# Substitutions in a minibinder against a HEPN domain protein

The target was a MAE-28990/MAE-18760-like HEPN domain-containing protein from Rhizobiaceae, possibly a single domain of it. All structures and binding outcomes here were computed, not measured.

Target sequence: MTAPDDTFPTLRDLACEIGQVQIQWSFLEGEMRRQLAAADDQRRTLRGPIISHWRVYAQRLSEDQPAMAEHLGAVERVARTRNLLAHGIELASANPRKNAIAFVVCVDTDGANRTLTIDEIRGLSEEIHRVRRSILFGLHAG

Starting design: GPSVTVTEDEDGEIRLDIEADSPDDSPETFAMLVAAAILEILLSGTDTATIPEEDLDSYFNPADGEDRTLRLPPRRR

Predicted starting complex, target first:
């Protein structure tokens, strides 16, 4: 059952939501770097993907804080889907003149197809934002 | 005007370099520039792309009657 409303997304709308995911990920990544830097009294230069460093940090904290385990799960889920949008898009489709749902088809590293609608992409941006806010848990919302 | 440079590094990570031209530049414009640059990287196989704002319409508003489905080549390593 498609949305019955008076407008259907354009390719421009779909592109905007994809770009928003990447911008929100950039903010989340920046917050992770800031937190890791603040926690590292050795002031080490981080090499490699930030999510790998965050995983170690969050796992260490989750031993005493069950909410950190749930947080890490959310981070890992959003990271996987964001990676599909960054590297895996095989097809992007939007056609409001044919009343079509806007979507992308992504291929993961195992070759499996994953279809993401524009609404799912918008939801991903919102989840990345919520995940970033949960990192600020114990800090000020920002 | 405003610009975004998107770079894919050797680990496959996407990095954004966002440069505003005016405090009035909308976040929607930057999202469109990011998406266009990512598509350009995927279509052309380059590691870096910057899309001028004036080119956005050609990326996302093809002439009437054209297929509005973009099919991308498989990723190379």

In the 77-residue starting binder, helix 1 lay along the target helix spanning R12 to I23, flanked by L16 of strand 2 and F60 of helix 2. Strand 4 and the preceding loop made backbone hydrogen bonds with target E90, A92 and A94. Salt bridges joined E13 to target R82 and D57 to target R12.

Each mutant was built on and compared with the reference, the best design up to that point. Residues belong to the binder unless marked as the target's.

## 1. P27→Y/A31→Q

For P27→Y/A31→Q, the predicted binding verdict was unfavorable. In helix 1, P27 had grazed target Q20, while A31 sat against target C16, G19 and Q20. Glutamine may have been too large there, but the mutant could not be placed reliably and neither substitution was isolated.

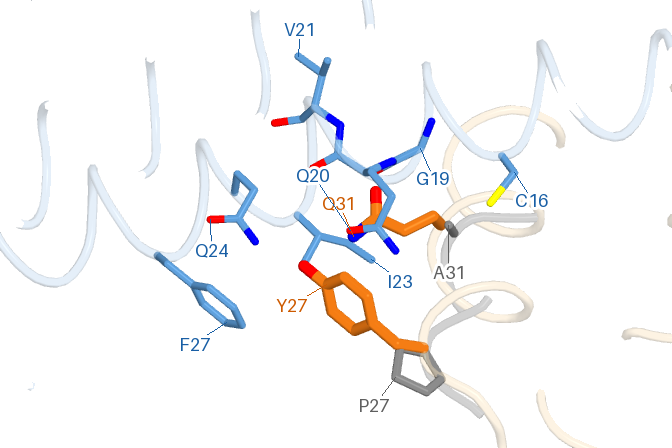
P27→Y/A31→Q laid onto the reference pose, with old side chains gray, new ones orange and target residues, including C16, G19 and Q20, blue. Only one of the repeated predictions is pictured each time, with dashes for its possible hydrogen bonds; the text goes by what most predictions agree on, which may be fewer bonds.

## 2. I14→Q/L42→Y

Bearing I14→Q/L42→Y, the binder was predicted to bind less strongly. I14 in strand 2 had rested on target H87, its backbone bonded to target R82, and L42 in helix 1 had skimmed target A86, H87 and I89. The new pose was uncertain, leaving the cause unresolved.

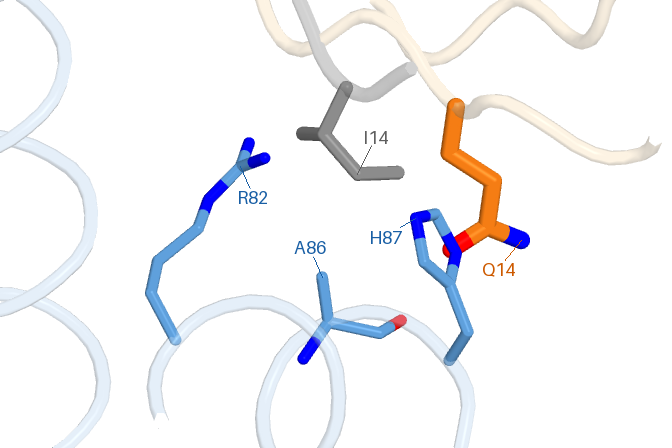
I14→Q laid onto the reference pose, beside target R82, A86 and H87.

## 3. L70→I

The L70→I mutant was expected to bind about as well as the reference and was not kept. L70 in strand 4 had touched target L11 and paired with the backbone of target A92. Isoleucine preserves size and hydrophobicity, a plausible explanation, although no dependable pose emerged.

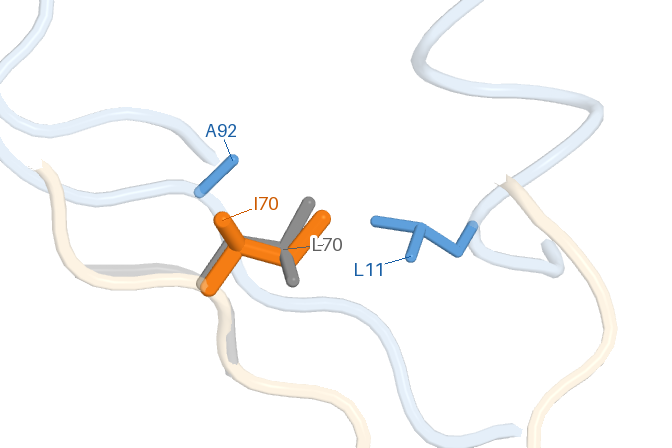
L70→I with target L11 and A92.

## 4. A35→L/D64→Q

In the model, A35→L/D64→Q appeared to leave the binder worse at binding. A35 in helix 1 had faced target A15, whereas loop residue D64 only brushed target R97. Crowding between the helices was one possible cause, but the paired mutant gave no trustworthy pose.

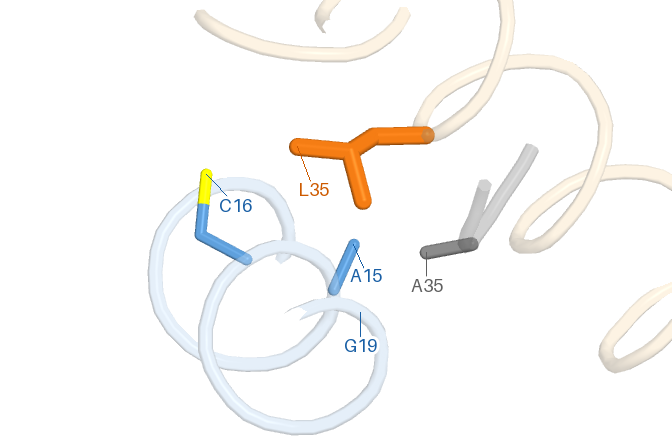
A35→L with target A15, C16 and G19.

## 5. L16→I/L70→K

Once L16→I/L70→K was introduced, the predicted interaction weakened. L16 had lain against target Q22, I23 and S26, and L70 against target L11. Either altered branching or a charge beside a hydrophobic residue could have hurt; the pose was too uncertain to tell.

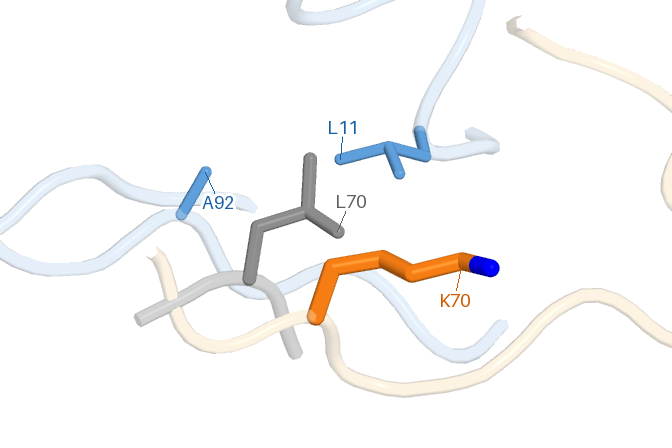
L70→K with target L11 and A92.

## 6. R15→Y/A35→V

The computed verdict on R15→Y/A35→V was unfavorable. Tyrosine removed a positive charge from strand 2 near target R33, while valine added bulk opposite target A15. Both mutants enlarging A35 had fared worse, suggesting limited room, though each carried another substitution and lacked a reliable pose.

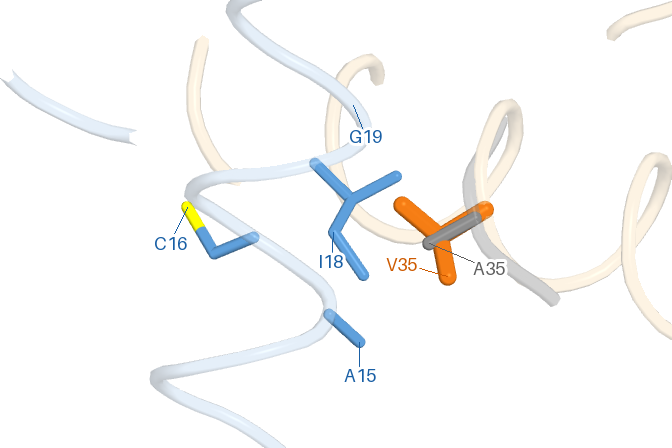
A35→V with target A15, C16, I18 and G19.

## 7. I14→L/I18→F

The I14→L/I18→F mutant was predicted to bind far more avidly and became the reference. In strand 2, position 14 traded its contacts with target R82 and H87 for packing against target Q22. Position 18, previously without a steady partner, reached target I23, a hydrophobic surface suited to an aromatic ring.

Helix 1 also gained contacts: A35 with target I18, I38 with target A86, and L39 with target I89. The binder may have seated more snugly overall, but neither substitution could be credited alone.

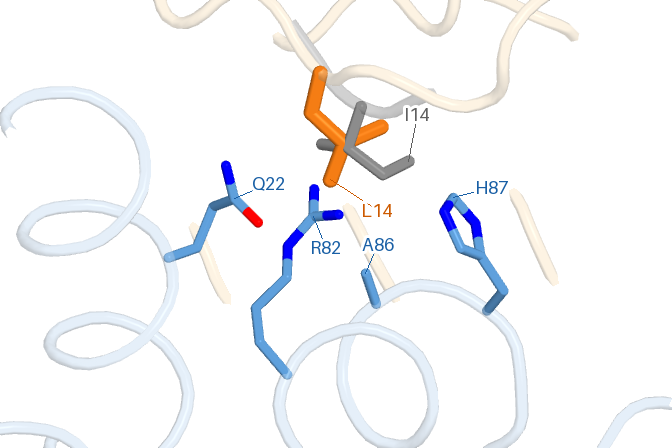
I14→L with target Q22, R82, A86 and H87.

## 8. E13→Q/D57→L

The E13→Q/D57→L mutant was expected to bind far less avidly than the reference. It removed E13's like charge near target E29, but also the carboxylate through which D57 paired with target R12. Losing that salt bridge may have mattered, though the effects were not separated and the pose was unreliable.

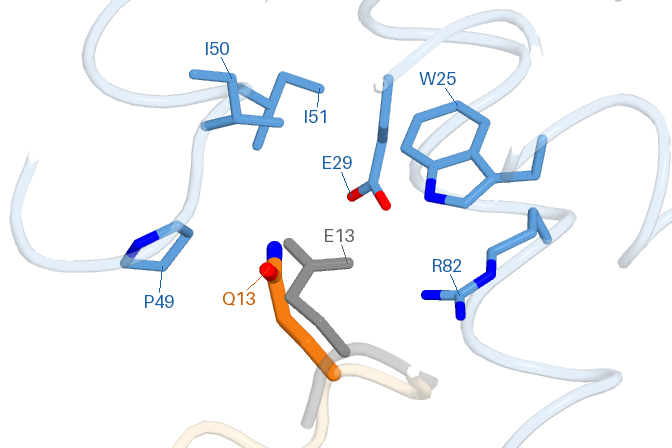
E13→Q with target W25, E29, P49 and R82.

## 9. M32→A/R71→P

As modelled, M32→A/R71→P left the binder much worse at binding. In helix 1, alanine scarcely reached target R12, A15 and C16, which methionine had covered. In strand 4, proline gave up R71's packing against target L91, and R68's backbone bond slipped from target A94 to target A92. Lost packing and strand distortion by proline were both plausible causes.

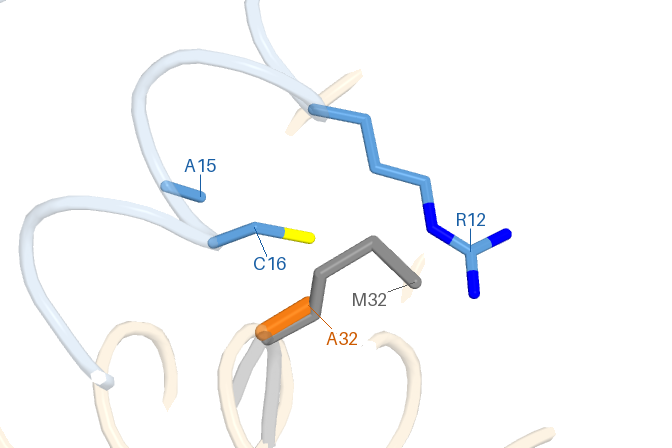
M32→A with target R12, A15 and C16.

## 10. L42→R

With L42→R in place, the predicted interaction strengthened, and this mutant became the reference. Leucine had simply leaned on target H87; arginine hydrogen-bonded to the backbone of target H87 and I89. Its long side chain, tipped with hydrogen-bond donors, probably suited the carbonyls there. R75 in the tail also settled against target H87, G88 and D108, although L14, A35 and I38 lost their recently gained contacts.

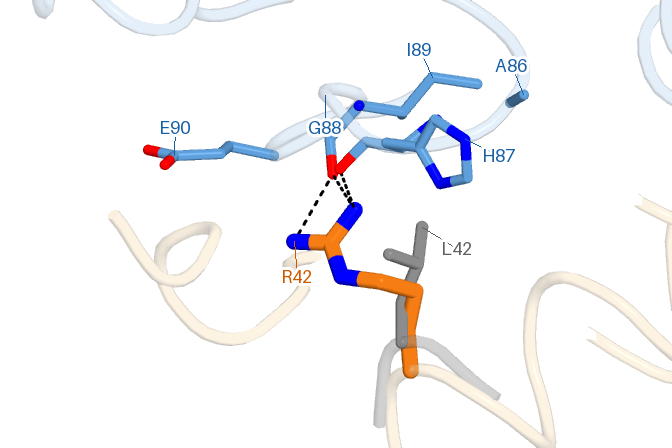
L42→R with target H87, G88 and I89.

## 11. R42→M/R75→T

For R42→M/R75→T, the modelled verdict was unfavorable. Methionine packed against target A86, H87 and I89 but could not supply arginine's hydrogen bonds. Threonine lost R75's packing and its bond to the backbone of target V107. Packing gained elsewhere apparently failed to offset these combined losses.

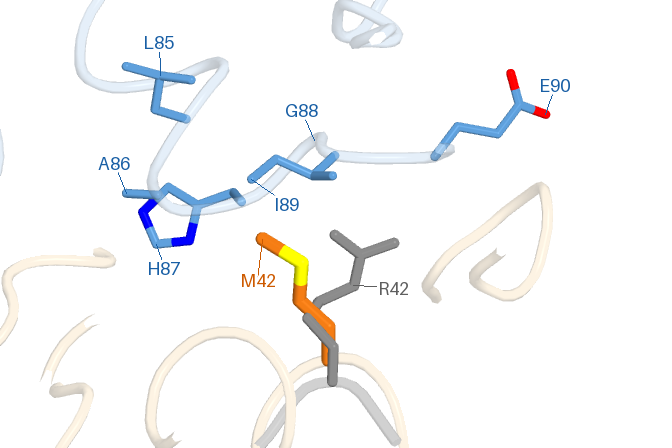
R42→M with target A86, H87 and I89.

## 12. L56→Y

Carrying L56→Y, the binder was predicted to bind far less strongly. L56 in helix 2 had hardly reached target R12, whereas tyrosine lay against it, and T69 gained a hydrogen bond to target S93. These added contacts did not explain the decline.

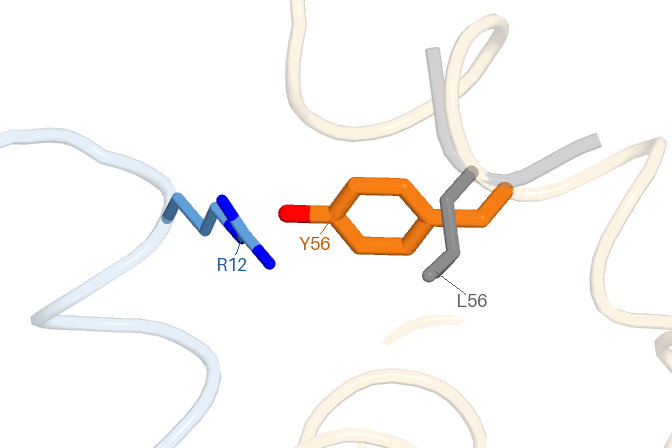
L56→Y with target R12.

## 13. R42→M/R68→W

The R42→M/R68→W mutant was expected to bind less avidly than the reference. In the loop, tryptophan kept the backbone bond to target A94, removed a like charge near target R97 and spread onto target T10, L11 and P96. Methionine again forfeited the bonds to target H87 and I89. That loss, shared with mutant 11, was a likely contributor.

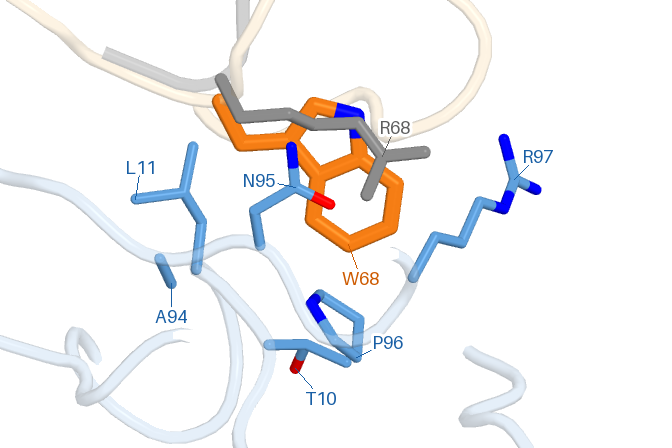
R68→W with target T10, L11 and A94 through R97.

## 14. R68→G

In the model, R68→G appeared to leave binding no better or worse, and it was not kept. Glycine shed the packing against target A94 and N95 and the like charge near target R97, while the backbone bond to target A94 survived. The side chain seemed dispensable, or its benefits and costs cancelled.

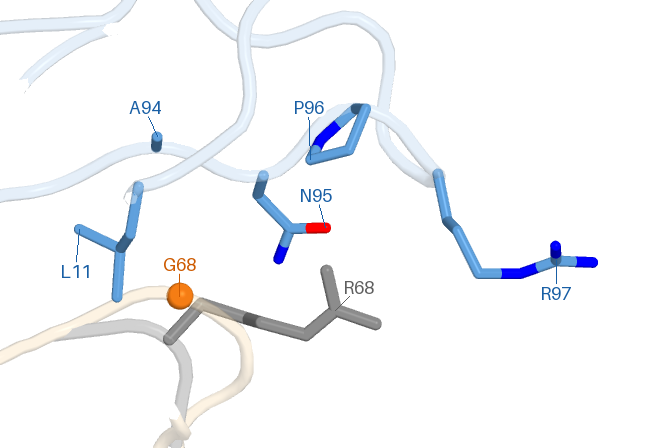
R68→G with target A94, N95 and R97.

## 15. L16→A

Once L16→A was introduced, the computed interaction weakened sharply. Leucine had spanned target Q22, I23 and S26, whereas alanine made no lasting contact. R75 also lost its hold on target G88, V107 and D108. This single substitution pointed to L16 as a hydrophobic anchor for strand 2.

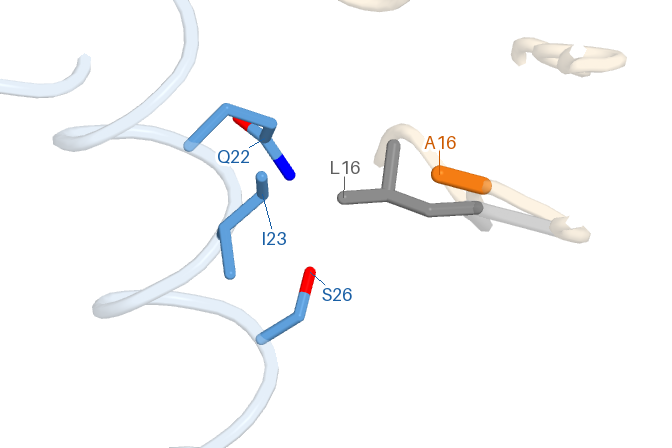
L16→A with target Q22, I23 and S26.

## 16. F60→M

The predicted verdict on F60→M was neutral, so the reference stood. Methionine rested against target R12 and A15 just as phenylalanine had, suggesting that this helix 2 site could use a large hydrophobic side chain with or without a ring.

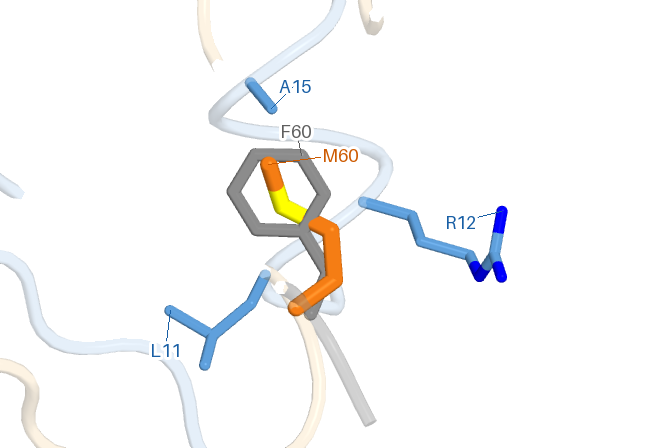
F60→M with target L11, R12 and A15.

## 17. A31→L

Bearing A31→L, the binder was predicted to bind much less strongly. Alanine had fitted against target C16 and G19. Leucine touched target C16, Q20 and I23 instead, and V34 lost its contact with target I23. A glycine lets a partner helix approach closely, and extra bulk probably disturbed that fit, consistent with mutant 1.

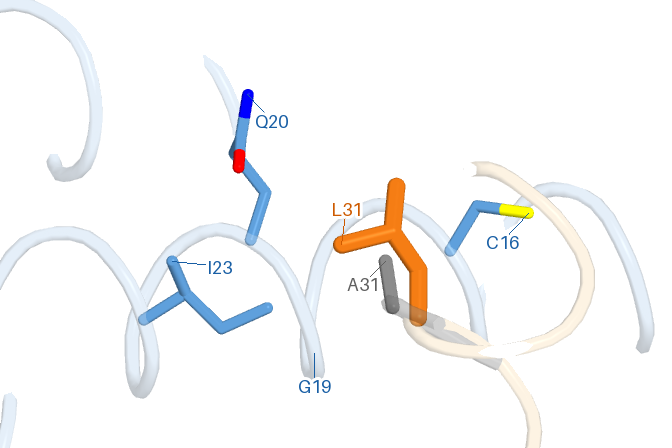
A31→L with target C16, G19, Q20 and I23.

## 18. E13→V/L16→S

The E13→V/L16→S mutant was expected to bind far less avidly than the reference. Valine touched target P49 and removed the like charge near target E29, but sacrificed the salt bridge to target R82. Small, polar serine lost all of L16's packing. Given mutant 15, that loss might have sufficed, so valine's effect remained unclear.

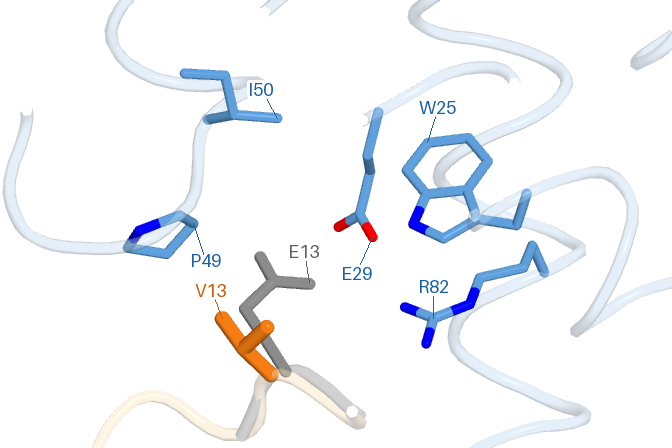
E13→V with target E29, P49 and R82.

## 19. G65→Q

As modelled, G65→Q left binding about the same and was not carried forward. This loop position stayed peripheral, brushing target N95 and R97 as glycine and target T10, P96 and R97 as glutamine. A new salt bridge from E66 to target R97 brought no evident benefit.

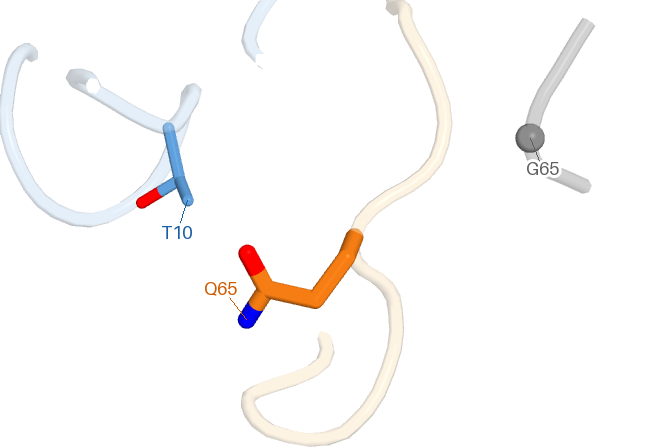
G65→Q near target T10, with the old binder laid onto the new pose.

## The best design

Mutant 10, carrying I14→L/I18→F/L42→R, ranked best overall. It had a confidently modelled interface and was predicted to bind far better than the starting design.

Final sequence: GPSVTVTEDEDGELRLDFEADSPDDSPETFAMLVAAAILEIRLSGTDTATIPEEDLDSYFNPADGEDRTLRLPPRRR

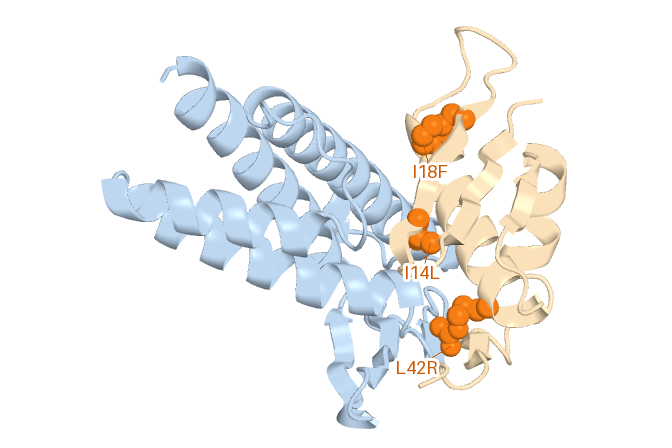
The final complex, with the target pale blue, the binder pale orange and side chains that differ from the start as orange spheres.

## What this target wants from a binder

Along the target helix, the predictions favored small residues where the helices met and larger hydrophobic ones around them. That meant alanine at 31 and probably 35, leucine at 16 against target Q22, I23 and S26, and phenylalanine or methionine at 60. L14 and F18 were favored as a pair, with F18 retaining contact with target I23.

Near target H87 and I89, they favored arginine at 42, able to bond to the target's backbone. Backbone pairing from positions 68, 70 and 72 held target A94, A92 and E90, while the side chains at 65 and 68 tolerated the single changes tried. Paired substitutions gave more tentative support for keeping M32, R75 and the salt bridges from E13 and D57.

The predictions argued against shrinking L16, enlarging A31 or placing tyrosine at 56 and, less certainly, against methionine at 42 or proline in strand 4. Extra contacts alone were no guarantee of better predicted binding.